Ribonuclease VapC is a bacterial RNA-cleaving enzyme, the toxin of a toxin–antitoxin pair. The site considered here spans a helical face and the loops beside it, and it mixes hydrophobic side chains with charged ones.

Target sequence: MYMLDTNTCIYVLKNRSEKLRKKFKAIRSLCISSVTYGELCFGIENGDPRLKEERYAQLDRFTQRLLIDPWDEEAARQYGLIRAFLKREGKIIGNNDLLIAAHARSLDAVLVTNNTKEFSRVPDLTLEDWTEN

Starting nanobody (VHH) sequence: EVQLVESGGGLVQPGGSLRLSCAASGFDFEMYALGWFRQAPGQEREFVAAIRATGRSTDYSDSAEGRFTISRDNAKNTVYLQMNSLKPEDTGVYFCARVLYFHLPNEVDVWGQGTQVTVSS

Predicted complex (target, then binder):
């Protein structure tokens, strides 16, 4: 199972790369956290109101190709473990990134992100970067 | 200090079974993937099995698949290897390991001291 982070979702929505389209078609199990979905909805609500309906339509088409996985009790258990670990190690990760890391670990998912430096602070979190940089 | 201490090795006849244990200390056990490796005399260490921190995902070498089972008990900070249908080619020193990346099981950052397994009549 592959879980996309918020920045990767934004990258995919803005870029029409043939390489990305092939990856989406080849992978049978794609998801985003409900946390990521909320962040994407926030981006629309906080953006230009004249584009709101169009951007929600785009988001709906994007999410038809993947599962919006609920952030649940198992994600919350991982959140507690990861947050306590990072505090003991004196390491910092952004609040929403921590929620997404916990969700990906709870599913044993591959987290697709371009922020590999920050997420690599979490042990046993498999990372891939699908951006072309 | 991070420690991995293996036990449960010994001499067993072909077709027999052994259960290896690895007691872990000095680190946040629930945060890490763990694995088992083995080394026959004159050979390089080879991957046997790995288990993710959640305990739900496992991986096995071709020779271990179907005969060996890796498991973990996070309450006891212990990882296990149940070995069934043992063959003479399973003889070697078995090492517990903390695996850096589950998808790259040869990326090990901490090794145990090893326990000897000998399969012979």
């Amino acid at each position: 199972m592959y879980m996309l982070d918020t920045n990767t979702c934004i990258y995919v929505l803005k870029n029409r790369s043939e390489k990305l389209r092939k990856k989406f078609k080849a992978i049978r199990s794609l998801c985003i956290s409900s946390v990521t979905y909320g962040e994407l909805c926030f981006g629309i609500e906080n953006g230009d109101p004249r584009l709101k309906e169009e951007r929600y339509a785009q988001l709906d088409r994007f999410t038809q190709r993947l599962l919006i996985d609920p952030w649940d009790e198992e994600a919350a258990r991982q959140y507690g473990l990861i947050r306590a670990f990072l505090k003991r190690e004196g390491k910092i990760i952004g609040n929403n990134d921590l929620l997404i890391a916990a969700h990906a670990r709870s599913l044993d998912a591959v987290l697709v992100t371009n922020n590999t430096k920050e997420f690599s602070r979490v042990p046993d979190l498999t990372l891939e970067d699908w951006t072309e940089n | 200090e991070v420690q991995l201490v293996e036990s449960g090795g010994g001499l067993v006849q072909p077709g027999g079974s052994l259960r290896l244990s690895c007691a872990a200390s000095g680190f946040d056990f629930e945060m890490y993937a763990l694995g088992w490796f083995r080394q026959a005399p004159g050979q390089e260490r080879e991957f046997v099995a790995a288990i993710r921190a959640t305990g739900r995902s496992t991986d096995y070498s071709d020779s271990a698949e179907g005969r060996f089972t890796i498991s973990r008990d996070n309450a006891k900070n212990t990882v296990y290897l149940q070995m069934n249908s043992l063959k003479p080619e399973d003889t070697g020193v078995y090492f517990c390991a903390r695996v850096l990346y589950f998808h790259l099981p040869n990326e090990v950052d901490v090794w145990g001291q090893g326990t000897q397994v000998t399969v012979s009549s």

Every structure and outcome described here was predicted by computation, and none was checked by experiment. Residues are numbered sequentially along each chain, not by an antibody scheme.

In the starting model, the nanobody's CDR1 loop lay against target residues L81, I82, F85, R105 and P123. CDR2 faced the target's acidic E74, D108 and D124, while CDR3 touched its T126. Each trial introduced one or two mutations into the template, meaning the best nanobody up to that point.

The first trial made the mutation T54Y, and computed binding went down sharply. In CDR2, T54 had rested against target D108 and formed a hydrogen bond with it. The tyrosine variant could not be placed reliably on the target. Although tyrosine also has a hydroxyl, it carries it at the far end of a large ring, probably too far out to replace that of threonine.

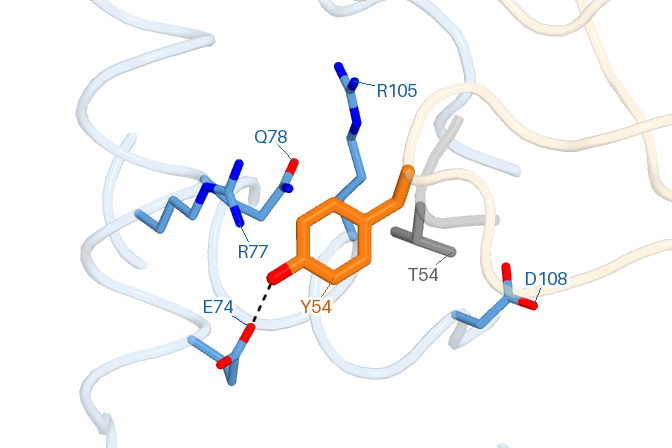
T54Y, with the old side chain in gray, the new one in orange and target residues, including E74, R105 and D108, in blue. Only one of the repeated predictions is pictured each time, with dashes for its possible hydrogen bonds; a bond that most other predictions lack is treated as absent in the text.

With H103S in CDR3, computed binding stayed about level, and the template was kept. The histidine had leaned on target T126, which the shorter serine only grazed. That contact apparently contributed little.

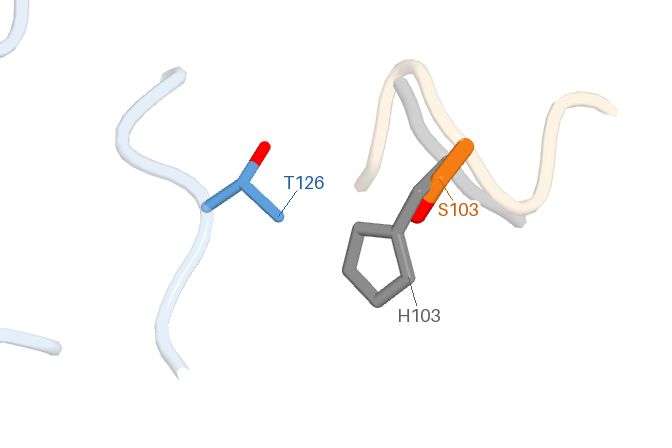
H103S beside target T126.

The CDR2 mutation R56K improved the modelled interface and entered the template. Like arginine, lysine formed a salt bridge with target E74 and a hydrogen bond to the backbone of target S106. The difference appeared next door, where binder S57 gained a backbone hydrogen bond to target D108. The slimmer cation may have let the loop settle more closely while preserving the charge pair.

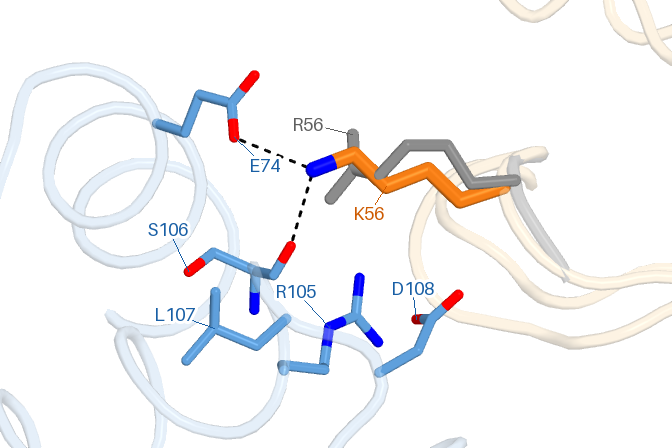
R56K with target E74, S106 and D108.

Y101D, in CDR3, made no appreciable difference to computed binding and was set aside. Neither the tyrosine nor the aspartate kept up a contact with the target, which probably explains why so large a chemical change mattered so little.

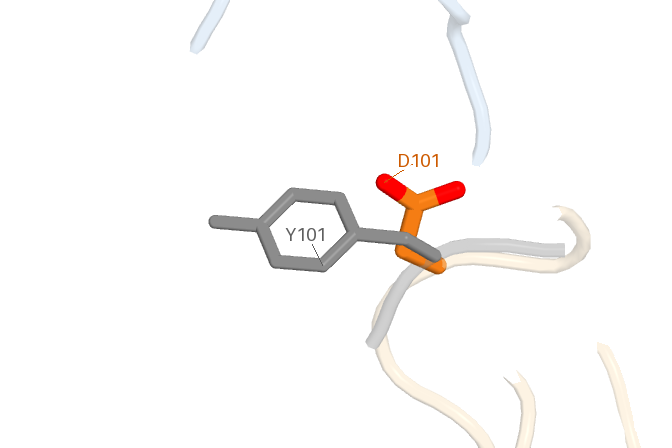
Y101D, with no target residue near enough to be drawn.

When A53Y and T54R were introduced together, the modelled interface deteriorated severely. Binder A53 had fitted against target D124 and made a backbone hydrogen bond to it, while T54 had engaged target D108. No dependable arrangement of the complex emerged with the two larger residues. Crowding of CDR2 is a reasonable inference, consistent with T54Y, although the two mutations were not separated.

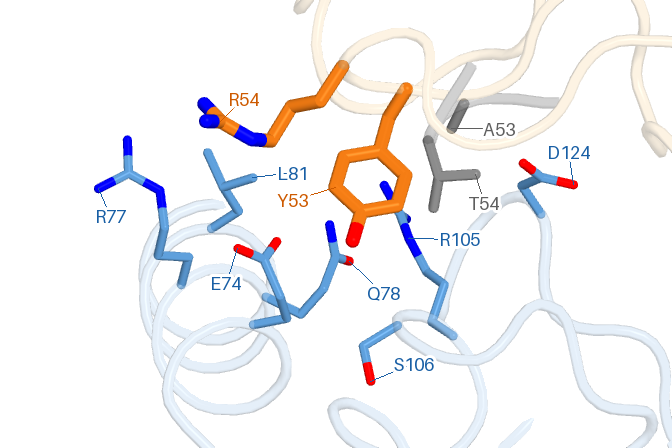
A53Y and T54R among target residues including E74, L81, R105 and D124.

The next trial combined Y101D with H103R, and computed binding went up. Both mutations joined K56 in the template. R103 kept the contact with target T126 and added a salt bridge to target E128, whereas D101 still had no steady partner. Since Y101D alone had been neutral, the gain probably came from the long, positively charged arginine, though some cooperation between the two remained possible.

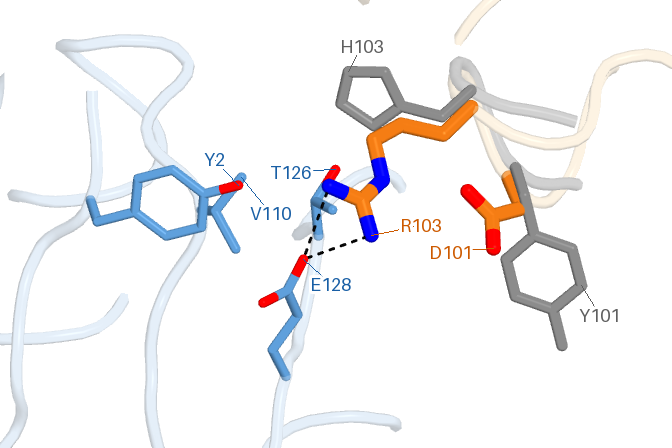
H103R and Y101D with target V110, T126 and E128.

With the pair M31T and K56Q, computed binding went down steeply. In CDR1, M31 had nestled among target L81, I82, F85, R105 and P123, and in CDR2, K56 had paired with target E74. The variant's position on the target was too uncertain to assign contacts. Threonine lacks methionine's flexible hydrophobic reach, and glutamine cannot form a salt bridge, so either loss, or both, could have been responsible.

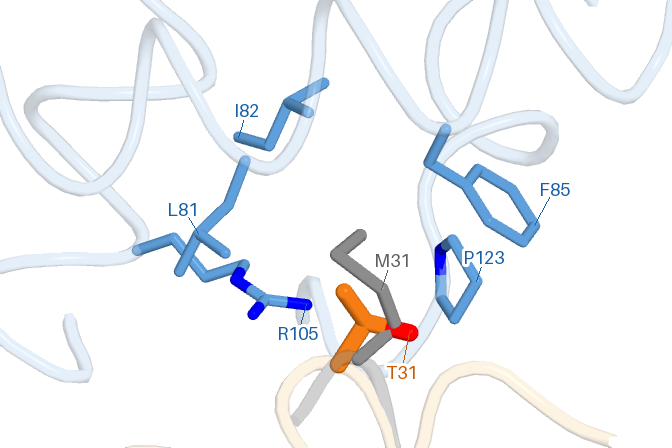
M31T laid onto the template's pose, with target L81, I82, F85, R105 and P123.

D28T in CDR1 left computed binding essentially unchanged and was not adopted. The aspartate had formed a salt bridge with target R88 but also sat near the like charge of target E89. Threonine hydrogen-bonded to R88 and preserved the contact with target F85. Removing the charge plausibly gave up an attraction and a repulsion of similar weight.

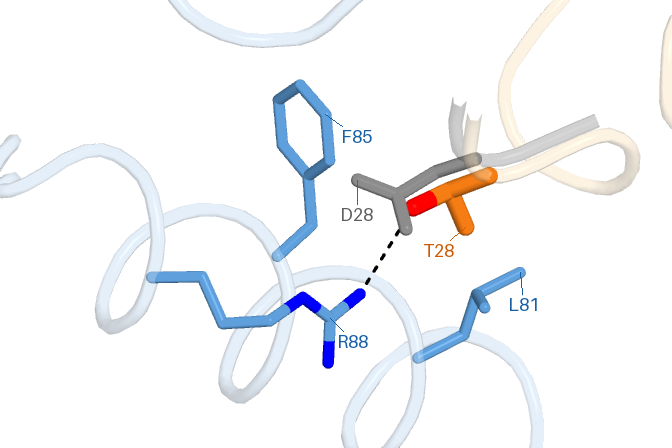
D28T with target L81, F85 and R88.

Y32W and R52H, made together, caused the modelled interface to deteriorate greatly. In CDR2, R52 had formed salt bridges with target D108 and D124 and hydrogen bonds to their backbones and to target T126. Histidine still touched both aspartates but hydrogen-bonded only to D108. In CDR1, tryptophan retained tyrosine's contact with target P123 and lost the one with F85. Binder T54 and S57 also gave up interactions with D108, and new contacts from binder A33 and L100 to D124 evidently did not compensate. This trial alone could not divide the loss between the mutations.

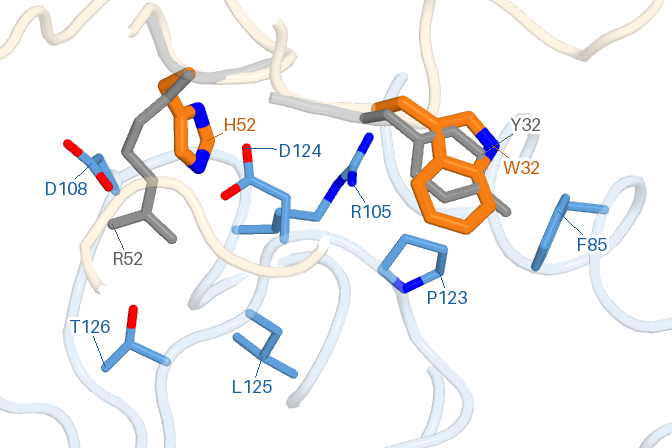
R52H and Y32W with target F85, D108, P123 and D124.

The charge reversal R52D sent computed binding far down. No trustworthy model of the complex was obtained, but in the template's geometry the new carboxylate would have faced target D108 and D124. Repulsion among the three acids is the likely explanation.

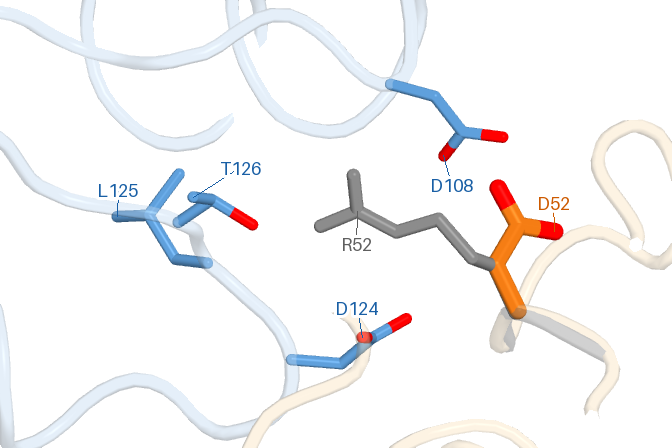
R52D laid onto the template's pose, with target D108, D124 and T126.

R52H was then tried alone, and computed binding went down markedly. Histidine lay against target R105, D108 and D124, with a hydrogen bond to D108 in place of arginine's wider network. Binder L100 gained a backbone hydrogen bond with D124, and binder D101 bonded to target T126, though close to the negative charge of D124. Meanwhile, binder T54 no longer rested on D108, and R103 lost its salt bridge to target E128. The rigid ring may have fitted this space poorly, and it was damaging even without Y32W.

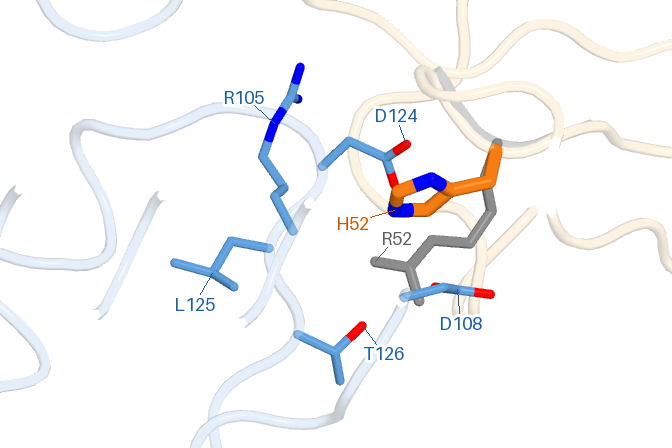
R52H with target R105, D108 and D124.

With R52S and R103F, the modelled interface deteriorated substantially. Serine made just a hydrogen bond to target D108. Phenylalanine lay on target V110 and T126 but could not pair with E128. Binder L100 again bonded to the backbone of target D124, and D101 approached that residue's charge while bonding to T126. Two positive charges had been removed at once from beside an acidic surface, and the cost of each could not be separated.

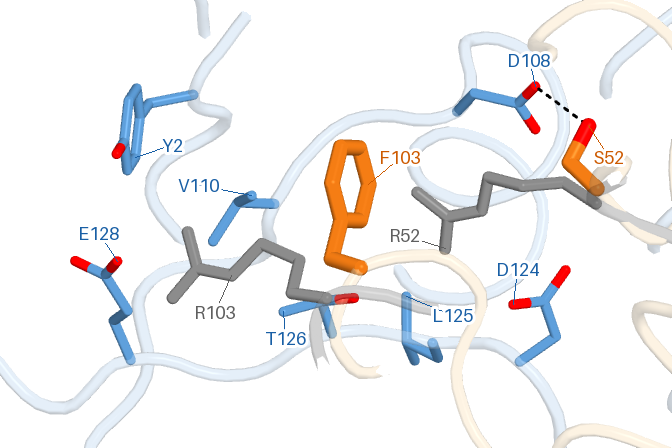
R52S and R103F with target D108, V110, D124, T126 and E128.

Pairing R52S with Y32F made computed binding go up, and both mutations were carried into the template. F32 touched target F85 and P123 as tyrosine had, and S52 hydrogen-bonded to target D108. Binder A33 now met target D124, and L100 formed a backbone-to-backbone hydrogen bond with it. These gains came despite binder D101 nearing D124 and R103 losing its salt bridge to target E128.

A small residue at position 52 may have let the loops close in, and phenylalanine may have suited its nonpolar neighbours better. Yet the L100 bond had also appeared in unsuccessful variants, so it cannot explain the result alone. The contrast with the preceding trial suggests that the outcome with serine depended on having F32, keeping R103, or both.

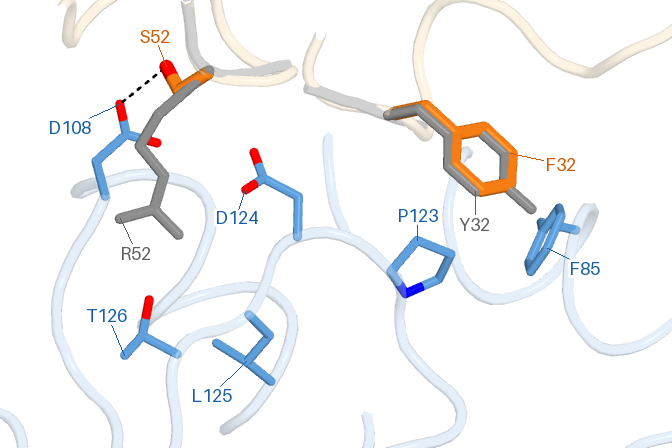
R52S and Y32F with target F85, D108, P123 and D124.

When D28T was combined with T58A, computed binding held steady, and the template stayed as it was. T28 replaced the salt bridge to target R88 with a hydrogen bond and no longer lay against target F85. Position 58, in CDR2, had no persistent target contact as either threonine or alanine.

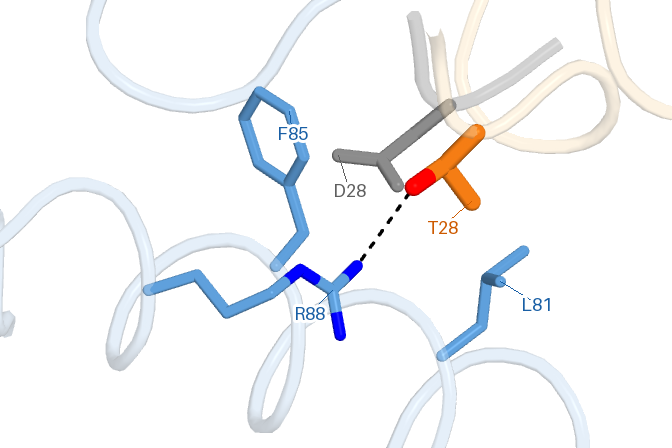
D28T, from the pair with T58A, beside target L81, F85 and R88.

The adjacent CDR3 mutations L100V and D101P brought computed binding down a long way. Valine touched target P123, but the backbone hydrogen bond with target D124 was gone. Proline rested on D124 and target T126 without aspartate's hydrogen bond to the latter, and binder R103 lost both its contact with target V110 and its own bond to T126. Valine and proline each restrict the backbone, so a distorted loop may have outweighed any relief of repulsion between D101 and D124.

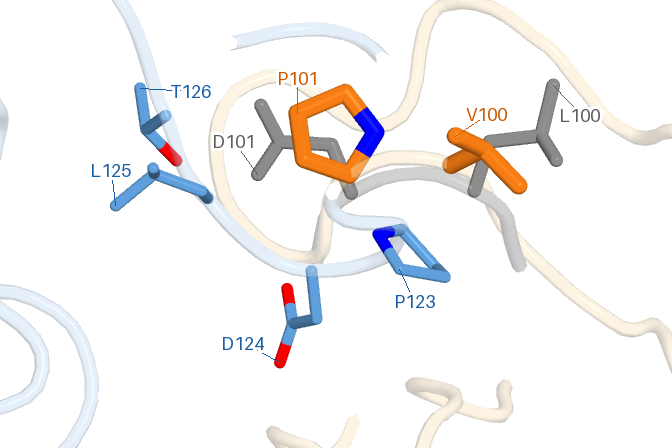
L100V and D101P with target P123, D124, L125 and T126.

A trial of D28T with F102W left the modelled interface about as good as before, and neither mutation was retained. T28 again hydrogen-bonded to target R88. In CDR3, tryptophan lost phenylalanine's contact with target D108 but kept the backbone hydrogen bond to target D124, suggesting that the main chain mattered more here than the choice of ring.

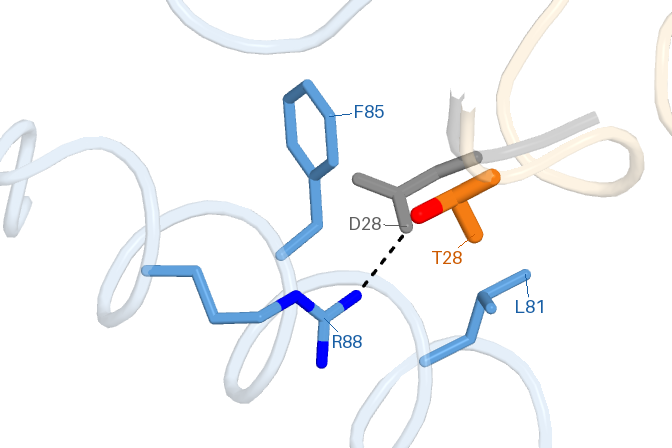
D28T, from the pair with F102W, beside target L81, F85 and R88.

On its own in this template, D28T moved computed binding neither clearly up nor down and was left out. A hydrogen bond to target R88 once more stood in for the salt bridge, while the contact with target F85 and the repulsion from E89 both disappeared. The result suggested that T58A and F102W had also been close to neutral.

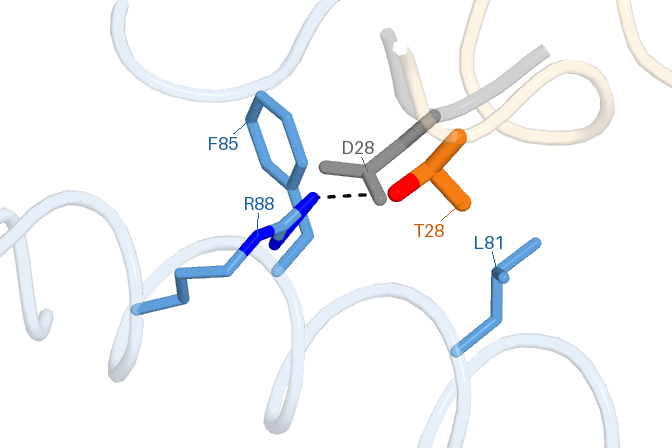
D28T as a single mutation, with target L81, F85 and R88.

With the CDR2 mutations S52D and S57T, the modelled interface deteriorated drastically, and the template was kept. Both serines had hydrogen-bonded to target D108, and S57 had also rested against it. The variant gave no reliable picture of the complex. Repulsion between the new aspartate and D108 is a likely cause, as with R52D, although threonine's extra methyl group may also have contributed.

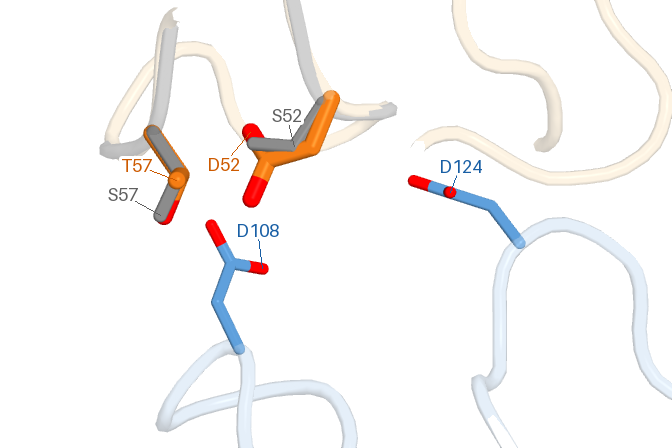
S52D and S57T laid onto the template's pose, with target D108 and D124.

The best design overall carried Y32F, R52S, R56K, Y101D and H103R. Its computed binding was far above that of the starting nanobody, and its interface was predicted with confidence.

Final sequence: EVQLVESGGGLVQPGGSLRLSCAASGFDFEMFALGWFRQAPGQEREFVAAISATGKSTDYSDSAEGRFTISRDNAKNTVYLQMNSLKPEDTGVYFCARVLDFRLPNEVDVWGQGTQVTVSS

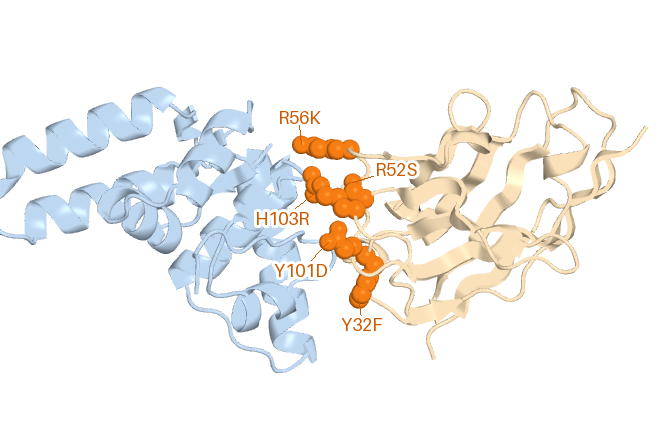
The final complex, with the target in pale blue, the binder in pale orange and the side chains that differ from the start as orange spheres.

Taken together, the predictions favor a binder that meets the hydrophobic patch of VapC with nonpolar side chains and surrounds its loop aspartates with hydrogen bonds. In CDR1, this means a long hydrophobic residue such as M31 against target L81, I82, F85 and P123, with a phenyl ring beside it at position 32. In CDR2, they favor the compact set S52, A53, T54 and S57 around target D108 and D124, and lysine at position 56 opposite target E74. Serine at 52 is supported only in the company of F32 and R103. In CDR3, they favor a backbone able to bond to target D124 through positions 100 and 102, and arginine at 103 lying over target V110 and T126.

Binder positions 28, 58 and 102 appeared tolerant of the substitutions tried. The models argue against bulky residues in the 53–54 stretch and against histidine or aspartate at 52. On the evidence of paired mutations, they also disfavor shortening M31 while removing the charge at 56, and stiffening CDR3 with valine and proline at 100 and 101.